# Fitting a minibinder to a bacterial SnoaL-like protein

The site on this bacterial SnoaL-like domain-containing protein poses a problem of mixed chemistry. Aromatic and aliphatic side chains lie among histidines, acids and arginines, so a binder must cover nonpolar surface while giving nearby polar groups suitable partners. All structures and changes in binding described here are a computational model's predictions, not experimental observations.

Target sequence: MQGDDPMNPTEQQVLAAADVLIDAFARHDREAYFAAFAPEASFVFHHVDTPLRSREAYERRWREWERDDGFTVLGCESRERAVQLVGEGTAIFTHAVRTRLRTRAGEDQLDERETIVFARAGRHWLAIHEHLSPAPAA

Starting binder, 73 residues: MEDRYLYTEEEAREDFEELLERFRGRISYFEFFFGRSEFRRMFREAPDGVTESELRRFLRRLERRFEEEAERR

The binder presents mainly its second helix. This runs from the target's strand residues around D108, past the helical W65, to a charged stretch including R61, E64, D68 and D69. A target loop bearing H46, H47, V48 and D49 flanks it and also meets binder helix 3. Every replacement below is in the binder, and each variant is built on and compared with the current lead, initially the starting design.

## Helix 2 against the target's strands, W65 and D49

With F30T, predicted affinity increases greatly. The phenylalanine lay against target L101, D108, Q109 and L110. Threonine keeps the L110 contact and hydrogen-bonds to D108 through both backbone and side chain, while binder E31 gains a hydrogen bond to target H47. A small hydroxyl-bearing residue apparently suits this acidic strand better than a bulky ring. This variant becomes the current lead.

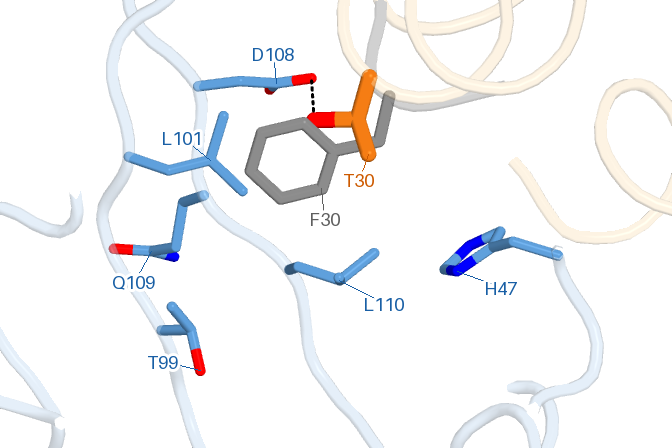
F30T near target H47, L101, D108 and L110, with the old side chain gray, the new one orange and target residues blue. The close-ups each come from a single predicted structure, whose polar contacts are dashed; some don't hold up in repeat predictions, and the text doesn't count them.

F33M is predicted to bind far more weakly. Binder F33 nestles among target W65, D69, F71 and T103, whereas the methionine variant cannot be placed reliably. Methionine is hydrophobic too, but its flexible chain probably cannot reproduce the fit of a flat ring beside the target's aromatics.

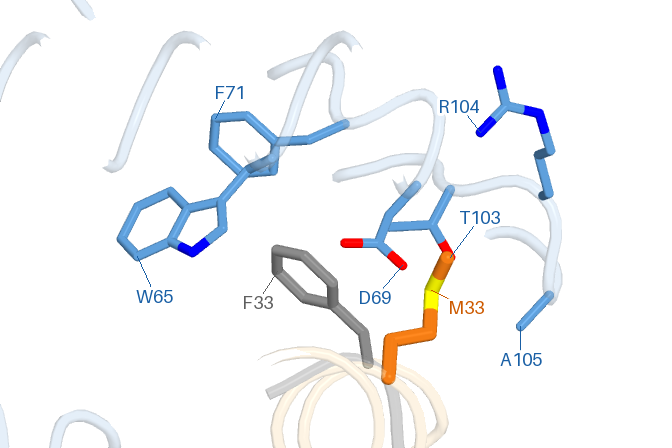
F33M laid onto the earlier design's pose, with target W65, D69, F71 and T103.

Predicted binding is much weaker for E31D+F33Y, and its pose is uncertain. Aspartate shortens the side chain that reached target H47, while tyrosine adds a hydroxyl to the ring beside target W65 and F71. Lost reach or a poorly accommodated hydroxyl could each be responsible.

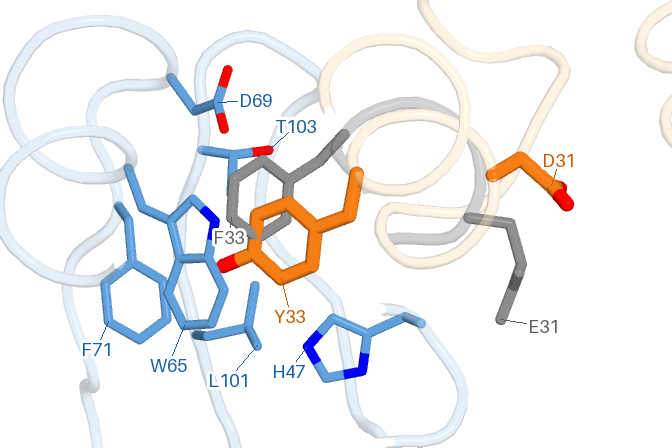
E31D+F33Y with target H47, W65, D69 and F71.

E38L sharply decreases predicted affinity, leaving no dependable model of the complex. Binder E38 contacts target V48 and D49, accepts a hydrogen bond from the D49 backbone and forms a salt bridge with target R61. Leucine can make neither polar interaction, which likely outweighs any relief of repulsion from the D49 carboxylate.

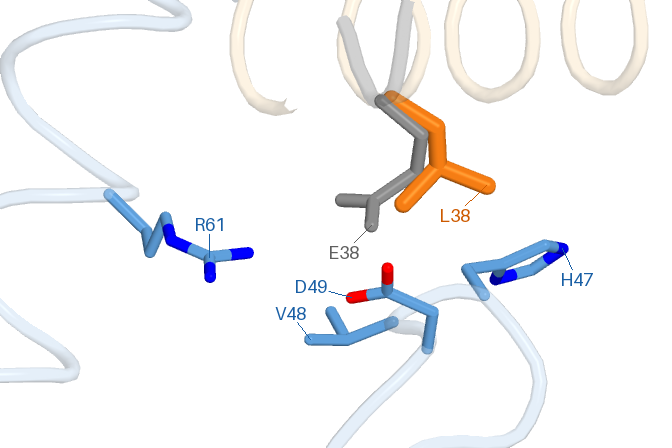
E38L beside target V48, D49 and R61.

S28D+Y29N+F33I is predicted to bind much more weakly. At binder position 28, a hydrogen bond to target D108 gives way to two acids in proximity. N29 only grazes D108, losing the tyrosine's backbone hydrogen bond to it and its contacts with target A105 and G106. I33 still meets target D69 and T103 but misses W65 and F71, and binder E31 lets go of target H47. The penalty cannot be apportioned among these changes.

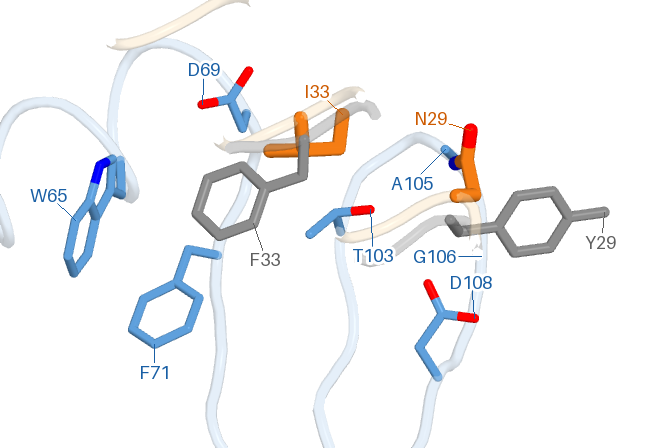
Y29N and F33I with target W65, F71, A105, G106 and D108.

For E31G+F34Q+R44Y, predicted affinity falls steeply and no trustworthy pose emerges. The replacements remove a hydrogen bond donor's partner at target H47, the ring lying against target H47 and W65, and the charge paired with target E64 and D68. Glycine may also destabilize the helix. The current lead still carries only F30T.

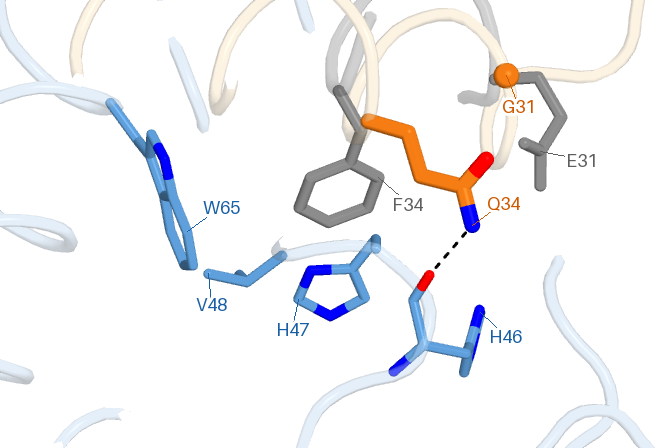
E31G and F34Q near target H46, H47, V48 and W65.

## The two ends of the contact helix

Predicted binding is stronger with Y29I+D48E. Isoleucine retains the tyrosine's contacts with target A105 and G106 and rests against D108, although the backbone hydrogen bond to D108 disappears. Binder position 48, in a loop, has no persistent target contact before or after. A compact hydrophobe may fit this turn well, but neither replacement is tested alone. Both enter the current lead.

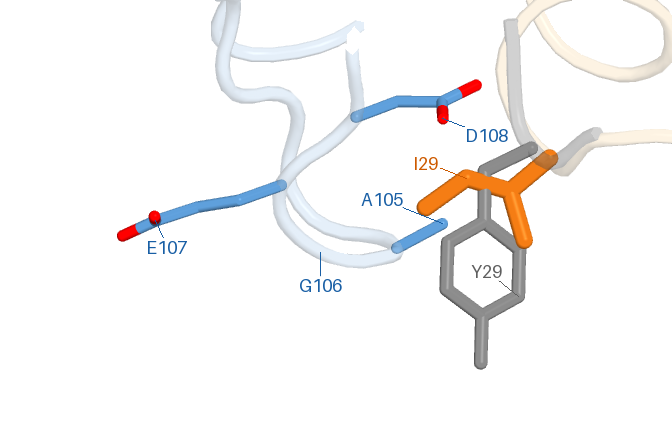
Y29I beside target A105, G106, E107 and D108.

F34L+R41L is predicted to bind far more weakly, with no reliable placement on the target. Leucine replaces both the ring against target H47 and W65 and the arginine that lay along target R61 and paired with E64. Both new side chains offer less surface, but their separate effects are unknown.

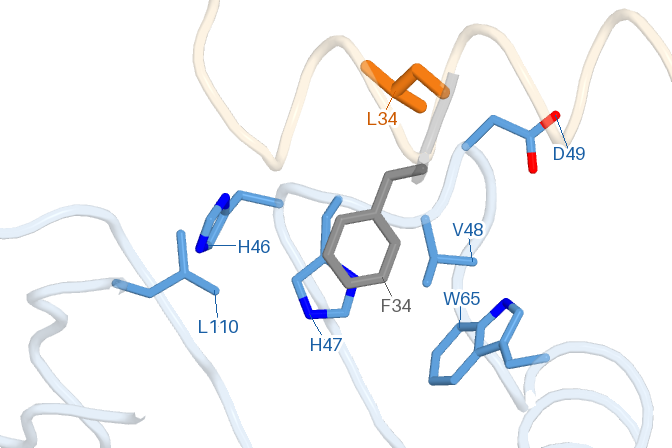
F34L near target H46, H47, V48 and W65.

R40A+F58I brings a large decrease in predicted affinity, and the binding geometry is unresolved. Binder R40 forms salt bridges with target D68 and D69, which alanine cannot do. F58, in helix 3, only brushes target D49, though it may support the binder's own fold. Lost charge pairing is a plausible cause, but is not isolated.

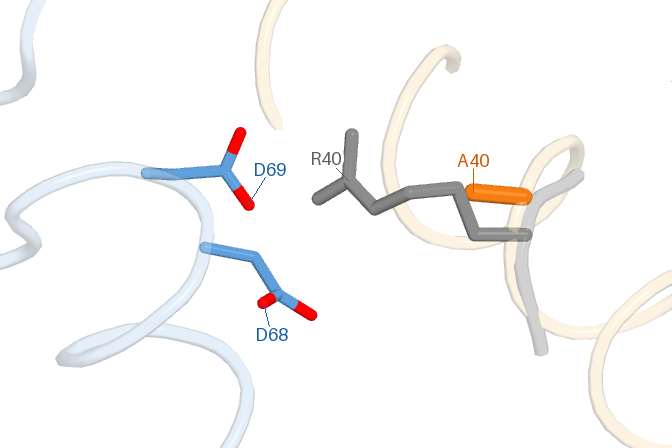
R40A opposite target D68 and D69.

T8S+F32L+R41Y increases predicted affinity. Binder position 8 remains out of steady contact, and L32 now lightly touches target A105. Y41 keeps the contact with target R61, giving up the salt bridge to E64 but escaping repulsion from target R60 and R61. A neutral ring may be a better neighbor for these arginines, although the gain belongs to the trio.

Elsewhere, binder I29 regains the backbone hydrogen bond to target D108, and binder R65 hydrogen-bonds to target H46 and H47. Binder S28 loses its hydrogen bond to D108, and T30 its close packing against D108 and L110. All three replacements are carried forward.

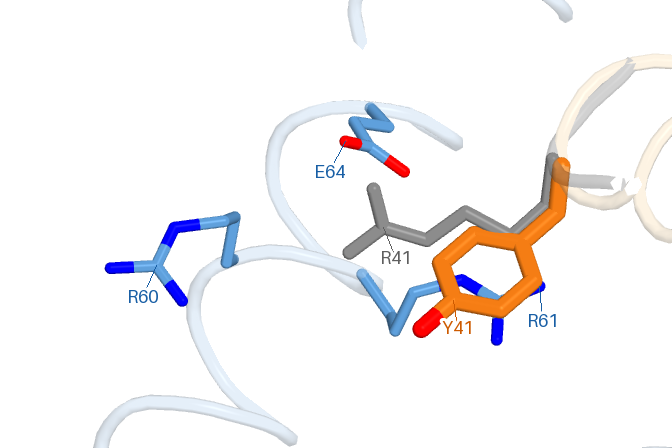
R41Y with target R60, R61 and E64.

## Helices 2 and 3 and the histidine loop

G35A leaves predicted affinity essentially unchanged. Neither residue makes lasting contact with the target. Alanine generally favors a helix more than glycine does, but no benefit is evident here, and the current lead keeps glycine.

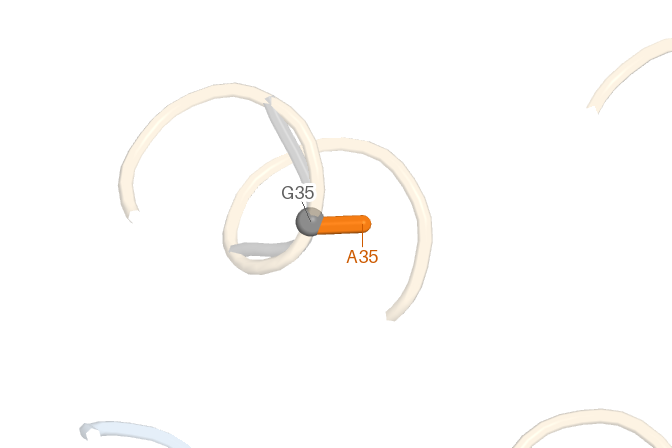
G35A, with no target residue close enough to be drawn.

F34A is predicted to bind more weakly. Alanine still touches target H47 but no longer reaches W65, suggesting that the ring's value lies in spanning the two. Binder R65 also trades its hydrogen bonds to target H46 and H47 for a salt bridge with D49, and binder T30 recovers contact with target L110. This loss is milder than in the combinations containing Q34 or L34, where other replacements or a poorly fitting side chain may add to the cost.

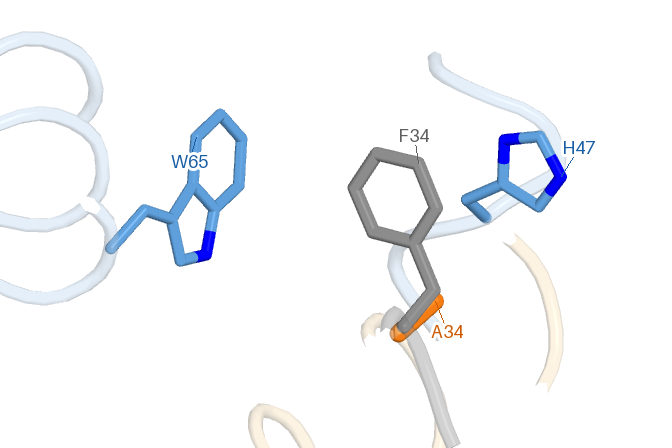
F34A beside target H47 and W65.

Predicted binding is about the same for E14R+R65K. Binder position 14, in helix 1, stays clear of the target. Lysine at binder position 65 gives up the arginine's interactions with target H46 and H47 and pairs with D49 instead, perhaps an even exchange. Neither replacement is kept.

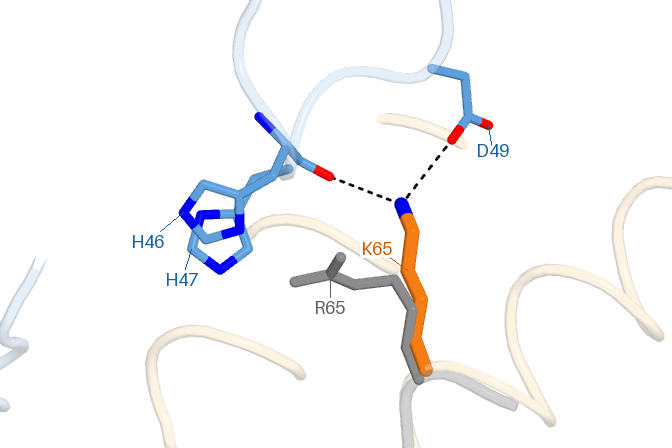
R65K near target H46, H47 and D49.

E14R alone makes no appreciable difference to predicted affinity. The charge reversal neither makes nor breaks a steady target contact. This suggests that R65K is also roughly neutral, with no large effect masked by its partner. The current lead stands.

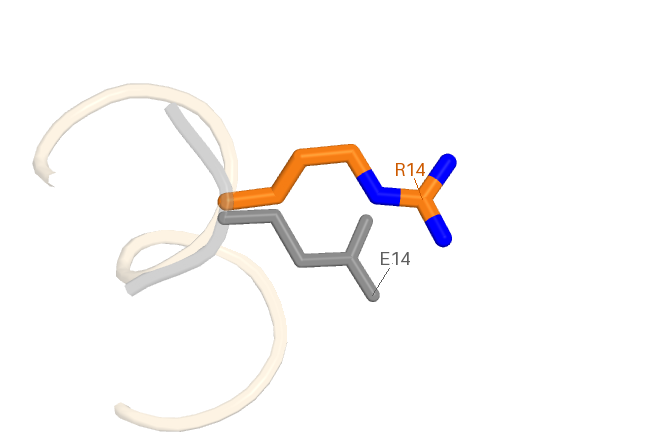
E14R, with no target residue near enough to appear.

With R44H+R65I, predicted binding is far weaker and the model cannot settle on a pose. Histidine is shorter than the arginine that paired with target E64, and is usually uncharged. Isoleucine, unlike arginine or lysine, offers no polar partner to the target's histidine loop or D49. Either loss could matter.

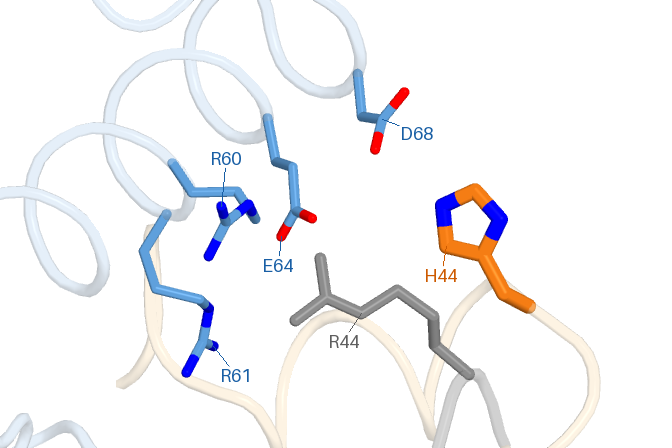
R44H laid onto the earlier design's pose, with target R60, R61, E64 and D68.

## The middle of helix 2 and the binder's loops

Predicted affinity decreases greatly with F33L+S37A. Like isoleucine before it, L33 reaches target D69 and T103 but not W65 or F71. A37 loses the serine's hydrogen bond to W65 and only skims the target. Binder I29 also loses its contact with target A105 and its backbone hydrogen bond to D108, and new contacts from binder T30 and R65 evidently do not compensate. Both replacements loosen the hold on W65, so neither can be singled out.

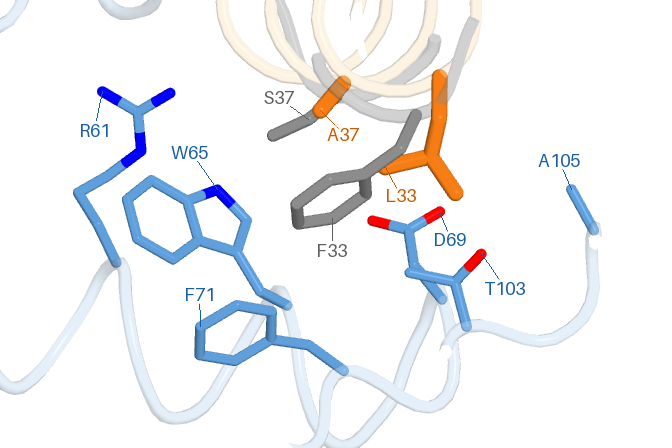
F33L+S37A with target R61, W65, D69, F71 and T103.

S28A+I29L+E38R is predicted to bind much more weakly, without a credible pose. The first two replacements remove a hydroxyl that hardly touched target D108 and reshape the side chain against A105 and G106. The third puts a positive charge where glutamate paired with target R61 and the D49 backbone. That reversal is a likely contributor, given the result for E38L, though it is not tested separately.

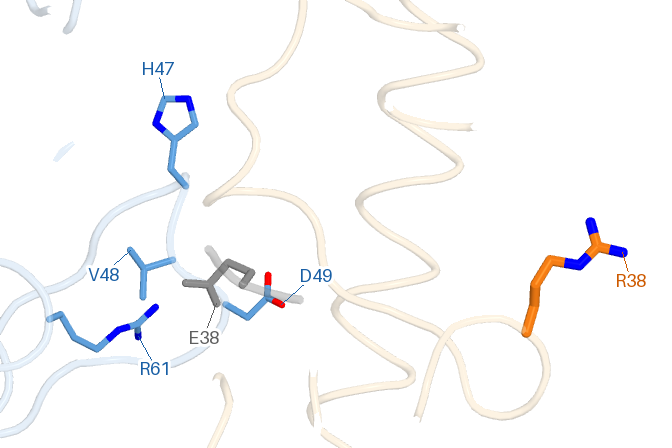
E38R laid onto the earlier design's pose, with target V48, D49 and R61.

E2D is predicted to bind about as tightly as the current lead. This loop position near the binder's amino terminus keeps its charge and has no sustained target contact in either form. The replacement is not adopted.

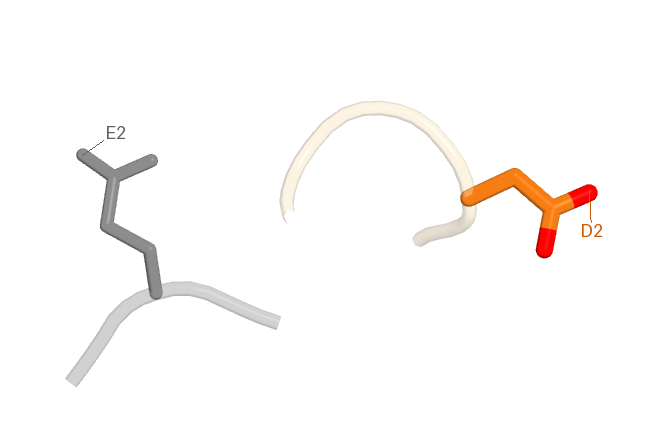
E2D, with the old binder laid onto the new pose and no target residue close enough to be drawn.

## The assembled interface

The best design carries T8S+Y29I+F30T+F32L+R41Y+D48E. Its interface is modelled with confidence, and it is predicted to bind far more tightly than the starting binder.

Final sequence: MEDRYLYSEEEAREDFEELLERFRGRISITELFFGRSEFRYMFREAPEGVTESELRRFLRRLERRFEEEAERR

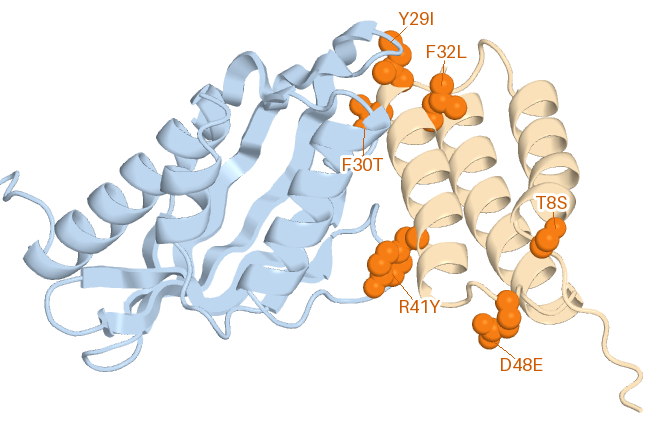
The whole final complex, with the target pale blue, the binder pale orange and side chains that differ from the start as orange spheres.

The predictions favor a helix with an aromatic center and well-matched polar groups around it. Single replacements give the firmest guidance. Binder position 30 prefers threonine to phenylalanine, hydrogen-bonding to target D108. Position 33 favors phenylalanine against target W65 and F71, and position 34 favors it across H47 and W65. Position 38 favors glutamate between the target's D49 backbone and R61.

Combined replacements give more tentative support to the rest. The predictions favor a compact hydrophobe at binder position 29 beside target A105 and G106, glutamate at 31 for H47, serine at 37 for W65, and tyrosine at 41 along R61. Binder arginines at 40 and 44 complement target D68, D69 and E64, while either arginine or lysine at 65 serves the histidine loop and D49.

The predictions argue against exchanging the central phenylalanines for aliphatic residues, removing or reversing the charge at 38, placing an acid next to target D108, or stripping the positive charges that face the target's acids. Replacements at 2, 14 and 35, which make no steady contact, bring no predicted gain.